Designing a minibinder against a pentapeptide repeat protein

An aspartate lies in a strand of our target, a bacterial pentapeptide repeat-containing protein, with both lysines and hydrophobic side chains for neighbors. Facing this mixed surface is a helical minibinder of 63 residues. Every structure and binding outcome we discuss is computed, and none is measured.

Target sequence: MNEVYLSDQNYNQLNFVQSPLQIGEYENCTFQNCNFEYVNFSQFKFTECEFTGCNLSMAKLAGTAFRDVIFKDCKMFGMHFDDCNEFGLSFSFDGCSLNNSVFYKTMIKRTLFKNCKLIEVDFAECNLSNSVFLNCDFSGATFEKTNLEKTDFRTSFNYIINPESNALKKAKFSLSEIHGLLRRFDIEIDKNS

Starting binder: GAEERLRRIARLLEEADPEERQDFLASLPAVMEDGDLERIDVVINYFEFRVKIRLSKERRRNQ

Computed backbone of the complex, before any changes:
Amino acid sequence: MNEVYLSDQNYNQLNFVQSPLQIGEYENCTFQNCNFEYVNFSQFKFTECEFTGCNLSMAKLAGTAFRDVIFKDCKMFGMHFDDCNEFGLSFSFDGCSLNNSVFYKTMIKRTLFKNCKLIEVDFAECNLSNSVFLNCDFSGATFEKTNLEKTDFRTSFNYIINPESNALKKAKFSLSEIHGLLRRFDIEIDKNS
Amino acid sequence: GAEERLRRIARLLEEADPEERQDFLASLPAVMEDGDLERIDVVINYFEFRVKIRLSKERRRNQ
């Protein structure tokens, strides 16, 4: 058996591309300013961990477990969270760039995305109910058959969400960005009123 | 309920460092204005966890 069980470790300024992190379970660990670009996280388990200032772009997540994980100030391009182990899947994103990442069919209720770039992220068929998006850029993000009940978009922008194909009950939007719900109608909206 | 939530916020503000405190206070008004407790809890939970991780890390360094 080659898996580790490690707790309470702090990893700082390490490059795991050439010297891979050993597969296993990591509990209450911090990874600061580490490079994980293209690394294989398949079957890893992270519980109560924090990744800060890391590059996680294109990391493989087949069967990866995230339980109460914080990603802060991370570059996270092209990550497939839809490949994660669904058991206890929970995380928060603060100051992250998640461009081209995928949350398709994930169950991520009550999730915080704060100051994130969510450019071309796929949220189709995702359950985001009661989630909060503080100051997020949704340019090109996909919402289709997505549960957005009670989700808060009031400080976020550039979203395009078809109200007829997404669940929006009690979702919050700012007036200045409400045109993102009307895009399918190809109407003209006067910005000077 | 509301009294317990206020005690959680007070404890959070006491334990947070200046950067965490400023960030929390900037994030909280957006969710408190409508009184939706589930969204308020999402923000509180995140900051409580963030502070807990930092304090645990600092404790390890001091040993």
């Amino acid at each position: 058996m080659n898996e580790v069980y490690l707790s309470d470790q702090n990893y700082n300024q390490l490059n795991f591309v050439q010297s891979p992190l050993q597969i296993g379970e990591y509990e209450n660990c911090t990874f600061q300013n580490c490079n994980f670009e293209y690394v294989n996280f398949s079957q890893f388990k992270f519980t109560e961990c924090e990744f800060t200032g890391c590059n996680l772009s294109m990391a493989k997540l087949a069967g990866t477990a995230f339980r109460d994980v914080i990603f802060k100030d991370c570059k996270m391009f092209g990550m497939h969270f839809d490949d994660c182990n669904e058991f206890g899947l929970s995380f928060s994103f603060d100051g992250c760039s998640l461009n081209n990442s995928v949350f398709y069919k994930t169950m991520i209720k009550r999730t915080l995305f704060k100051n994130c770039k969510l450019i071309e992220v796929d949220f189709a068929e995702c359950n985001l109910s009661n989630s909060v998006f503080l100051n997020c850029d949704f340019s090109g993000a996909t919402f289709e058959k997505t549960n957005l009940e009670k989700t808060d978009f009031r400080t976020s922008f550039n979203y395009i969400i078809n109200p007829e194909s997404n669940a929006l009950k009690k979702a919050k939007f700012s007036l200045s960005e409400i045109h993102g719900l009307l895009r399918r109608f190809d109407i003209e909206i006067d910005k000077n009123s | 309920g509301a009294e317990e939530r206020l005690r959680r916020i007070a404890r959070l503000l006491e334990e947070a460092d200046p950067e965490e405190r400023q960030d929390f206070l900037a994030s909280l008004p957006a969710v408190m204005e409508d009184g939706d407790l589930e969204r308020i809890d999402v923000v509180i939970n995140y900051f409580e966890f963030r502070v807990k991780i930092r304090l645990s890390k600092e404790r390890r360094r001091n040993q």

That aspartate is the target's D94. Mutations are always in the binder, and each mutant is built on and compared with the baseline, the best design so far.

Is the pair D23T and V43L bad news for binding?

Result: Yes, predicted binding is worse. In helix 2, the binder's D23 forms a salt bridge with target K114, despite the like charge of target D94 nearby. Threonine cannot keep that bridge. Binder V43, in helix 3, has no steady target contact. The mutant cannot be placed reliably, and we cannot divide the blame between its mutations. The starting design remains our baseline.

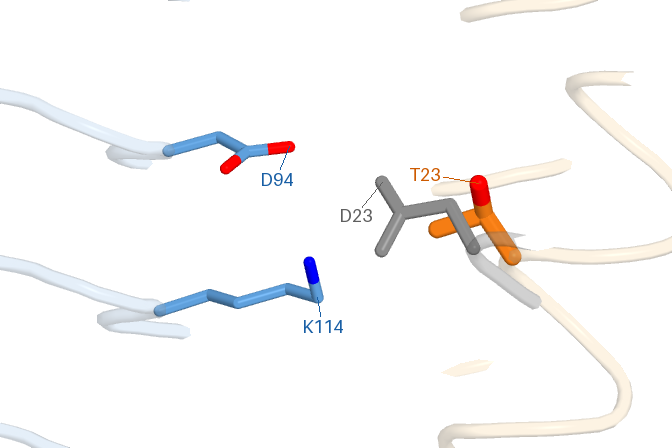
D23T near target D94 and K114, with the old side chain gray, the new one orange and target residues blue. In every panel, a dashed line is a polar contact in that particular model; the text follows the consensus of the predictions, so the two can differ.

Would ordering F47H give us a better binder?

Result: No, a worse one is predicted. Binder F47, in helix 3, only grazes target K114, and the mutant's position is uncertain, so contacts explain little. Perhaps the phenyl ring supports the binder's own fold better than a polar histidine does. We keep phenylalanine.

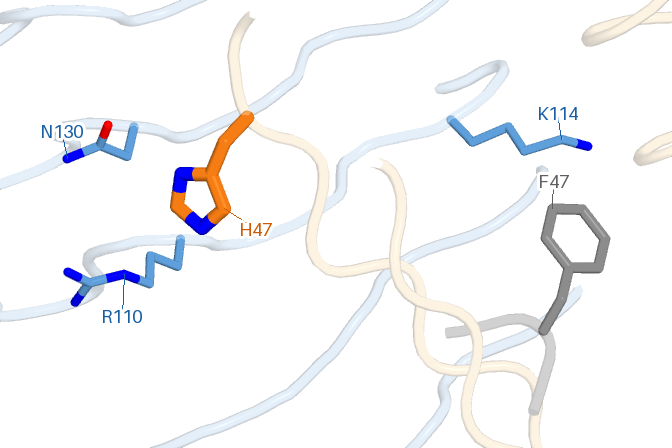
F47H laid onto the baseline's pose, with target R110, K114 and N130.

Does Y46V help or hurt?

Result: It hurts predicted binding. From helix 3, binder Y46 rests against target I70, S92, D94 and L112, and hydrogen bonds to D94. The mutant yields no dependable complex, plausibly because valine has neither the reach to cover this patch nor a hydroxyl for the aspartate. Tyrosine stays.

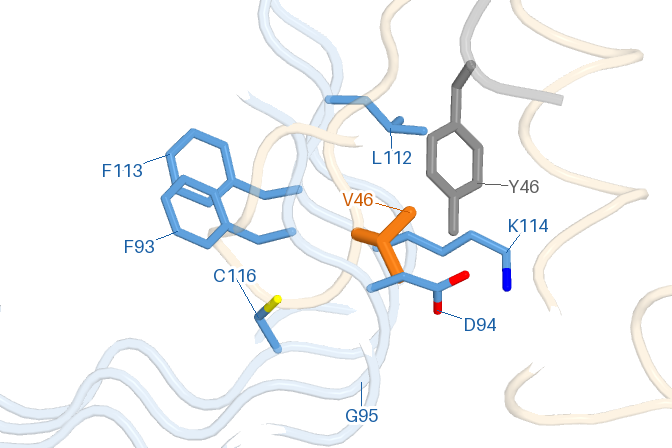
Y46V laid onto the baseline's pose, with target residues including D94, L112 and K114.

Compared with the baseline, does the mutant with V42A and Y46F bind better?

Result: No, computed binding declines. Binder V42 nestles against target R110, L112 and V132, and alanine would fill less of that space. Phenylalanine keeps the ring at binder position 46 but cannot hydrogen bond to target D94. Either loss could matter, and with no trustworthy arrangement for the mutant, both remain inferences. Neither mutation is kept.

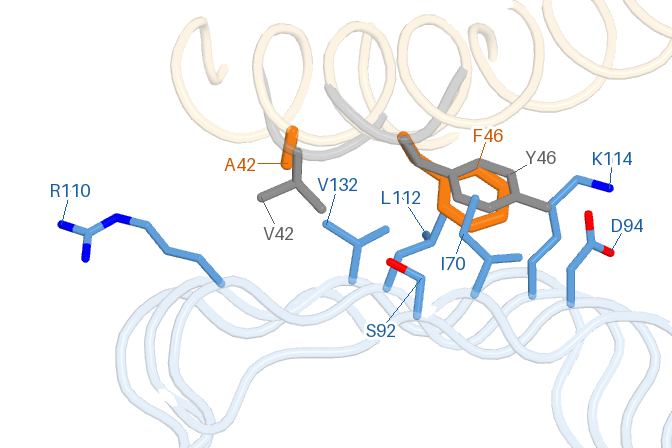
V42A and Y46F laid onto the baseline's pose, with target residues including I70, D94, L112 and V132.

How would binding shift if the binder took on R39L?

Result: It is predicted to strengthen greatly. In helix 3, binder R39 makes a salt bridge with target D152 and a hydrogen bond to the backbone of target K150, but sits near the target's positive R154 and K172. Leucine gives up those bonds, keeps the packing against target V132, D152 and K172, and adds N130. Binder D36, in a loop, also gains packing and a salt bridge with target K172. Relief from charge repulsion probably outweighs the lost bonds. R39L joins the baseline.

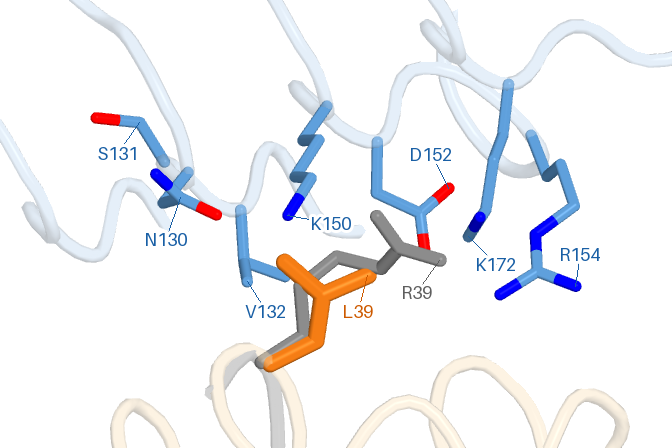
R39L among target residues including N130, V132, D152, R154 and K172.

Is S27K bad news for the binder?

Result: Yes, predicted binding is far worse. Binder S27, in helix 2, lightly brushes target K114 and L134. The mutant has no well-defined placement, but a long, positive lysine could crowd this spot and repel K114. We retain serine.

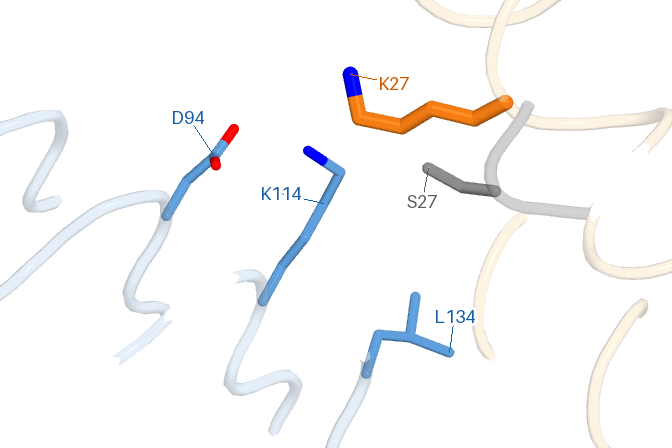
S27K with target D94, K114 and L134.

Would choosing I53F give us a better binder than we have now?

Result: No, a far worse one is expected. Binder I53, in helix 3, lies against target E50 and I70. Phenylalanine reaches target E48 and C49 as well, and binder R60 gains packing against target N10, but binder S56 loses its hydrogen bond to target N28. The bulky ring may shift the helix, so touching more of the target need not mean fitting it better. Isoleucine stays.

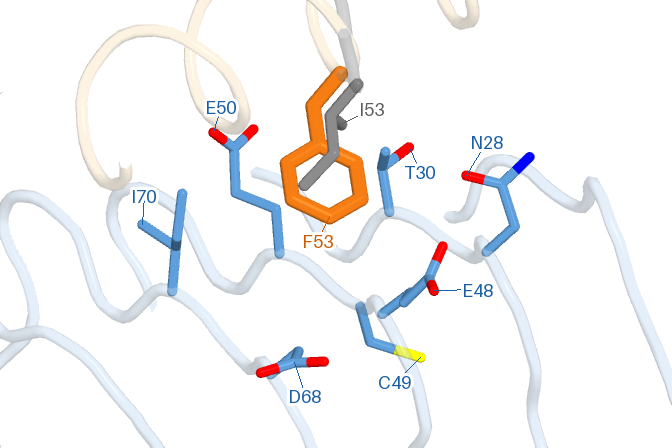
I53F with target residues including N28, E48, C49, E50 and I70.

Does D23I help or hurt?

Result: It hurts predicted binding badly, and we discard it. No convincing bound structure emerges. Like the earlier threonine, isoleucine removes the charge that pairs with target K114. Here the mutation stands alone, strengthening the inference that this salt bridge is worth the proximity to target D94.

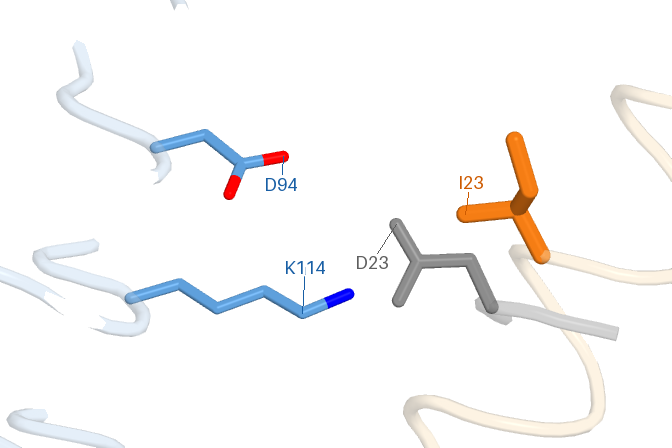
D23I beside target D94 and K114.

Against the baseline, does the K57R mutant show improved binding?

Result: Yes, modelled binding improves. Near the end of helix 3, binder K57 leans on target N10 and hydrogen bonds to target Q32. Arginine instead packs across target N10, T30 and Q32, and its broad, flat tip may suit these uncharged polar residues. Although the hydrogen bond goes, as does binder D34's salt bridge with target K172, K57R enters the baseline.

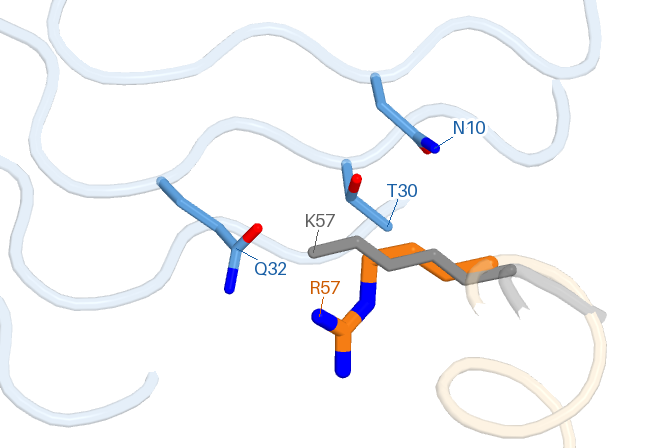
K57R with target N10, T30 and Q32.

How would binding shift with K52N?

Result: It is predicted to weaken. Binder K52, in helix 3, forms a salt bridge with target E48, whereas the shorter, neutral asparagine makes no lasting contact. Losing that charge pair is the likely cost, and lysine remains.

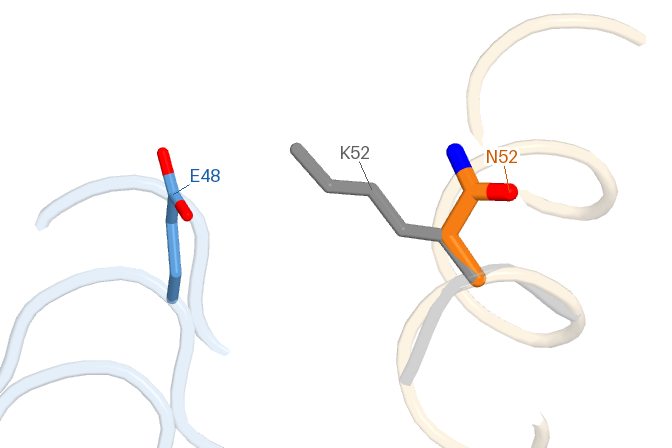
K52N with target E48.

Is L37D bad news for binding?

Result: No, the prediction is neither good nor bad. Binder position 37, in helix 3, has no steady contact with the target as leucine or as aspartate, which may explain why so large a chemical change matters so little. The baseline stands.

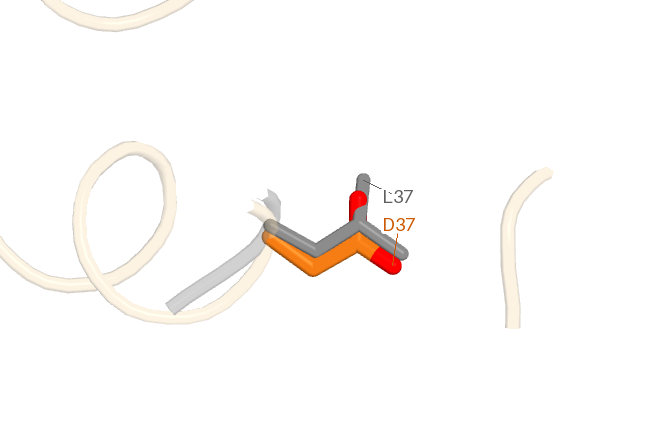
L37D, with no target residue close enough to draw.

Would ordering P29A together with R61E give us a better binder?

Result: Yes, a better one is predicted. Binder position 29 makes no steady target contact before or after. Binder R61 skims target N10, and glutamate skims both N10 and Q32. Elsewhere, binder E38 gains packing against target N130, while binder A30 loses a backbone hydrogen bond to target R154 and binder V31 stops packing against target V132. These contacts offer no clear explanation. Replacing proline may steady helix 2, but neither mutation is tested alone. Both join the baseline.

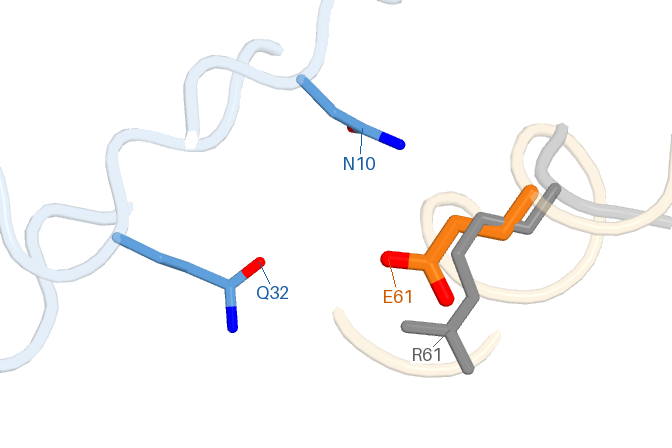
R61E with target N10 and Q32.

Does combining R50K with R57N help or hurt?

Result: It hurts computed binding severely. Binder R50, in helix 3, forms a salt bridge with target D94. Lysine loses it and settles against the target's positive K72. Meanwhile, asparagine at binder position 57 scarcely reaches target T30 and Q32, where arginine packs. Either change could be responsible, and both arginines stay. Notice that preserving a charge does not guarantee preserving its salt bridge.

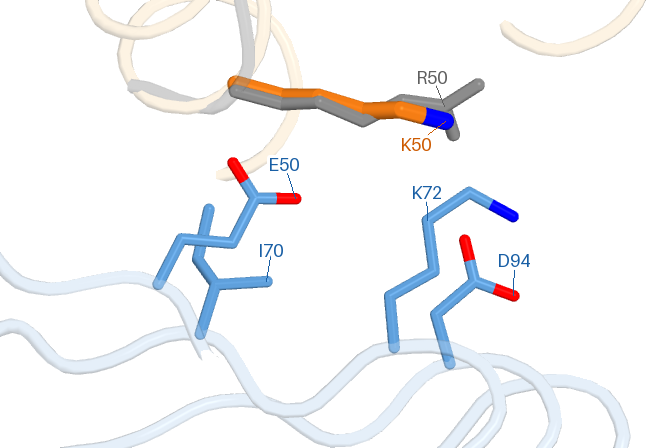
R50K with target E50, I70, K72 and D94.

On our present baseline, does L37D improve binding?

Result: No, predicted binding is on a par. Once again neither side chain engages the target steadily, so the intervening mutations seem to give this position no new role. We keep leucine.

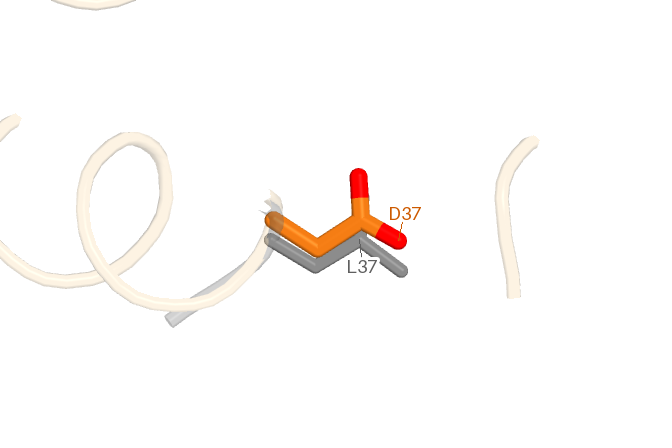
L37D, with no target residue near enough to be shown.

How would binding shift if the binder took on A30M and F49I?

Result: It is expected to stay about the same. In helix 2, binder A30 now only brushes target L134, D152 and R154, whereas methionine packs against target L134 and T155. In helix 3, F49I retains contact with target D68 and I70 but loses E48. Binder I53 picks up target E48 and C49, and binder R50 picks up target I70. However, binder E38 loses its salt bridge with target R110, and binder R57 its packing against target Q32. Gains and losses may cancel, and neither mutation is kept.

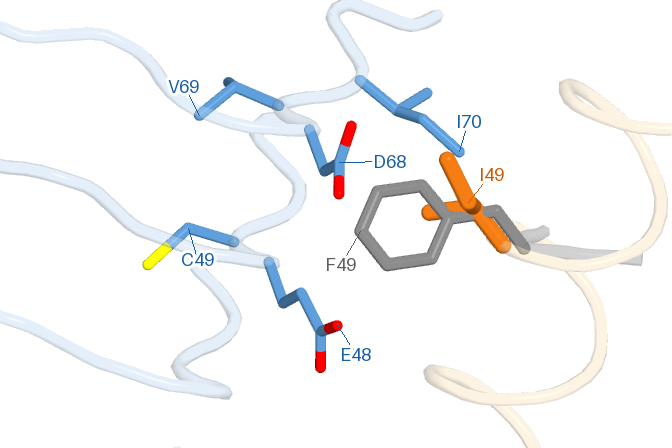
F49I with target E48, C49, D68, V69 and I70.

The best design overall carries P29A, R39L, K57R and R61E, and is predicted to bind far better than the start.

Final binder: GAEERLRRIARLLEEADPEERQDFLASLAAVMEDGDLELIDVVINYFEFRVKIRLSRERRENQ

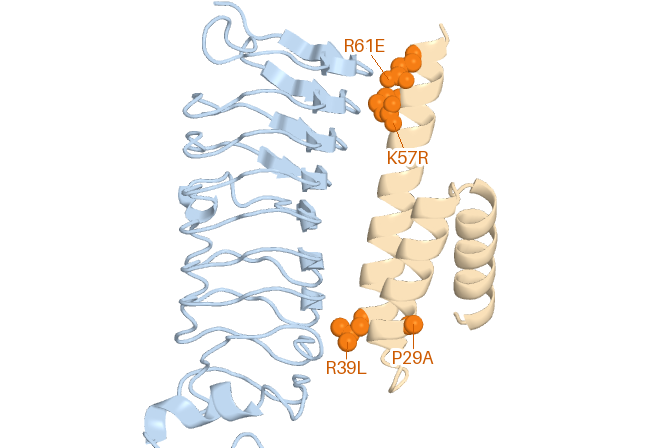
The final complex, with the target pale blue, the binder pale orange and side chains that differ from the start as orange spheres.

What, then, does this target want? The predictions favor a helix that lays hydrophobic side chains across its strands. That means leucine at binder position 39, near target V132, and tyrosine at 46, covering target I70 and L112 while bonding to D94. Binder position 53 prefers isoleucine to a bulky ring. Binder V42 and F49 complete this face, though neither is tested alone.

Around that face, the predictions favor well-placed charges: binder D23 opposite target K114, binder K52 opposite target E48 and, less certainly, binder R50 opposite target D94. Arginine at binder position 57 suits target N10, T30 and Q32. They disfavor histidine in place of binder F47, and positive side chains at binder positions 27 and 39, where the target presents positive charges of its own.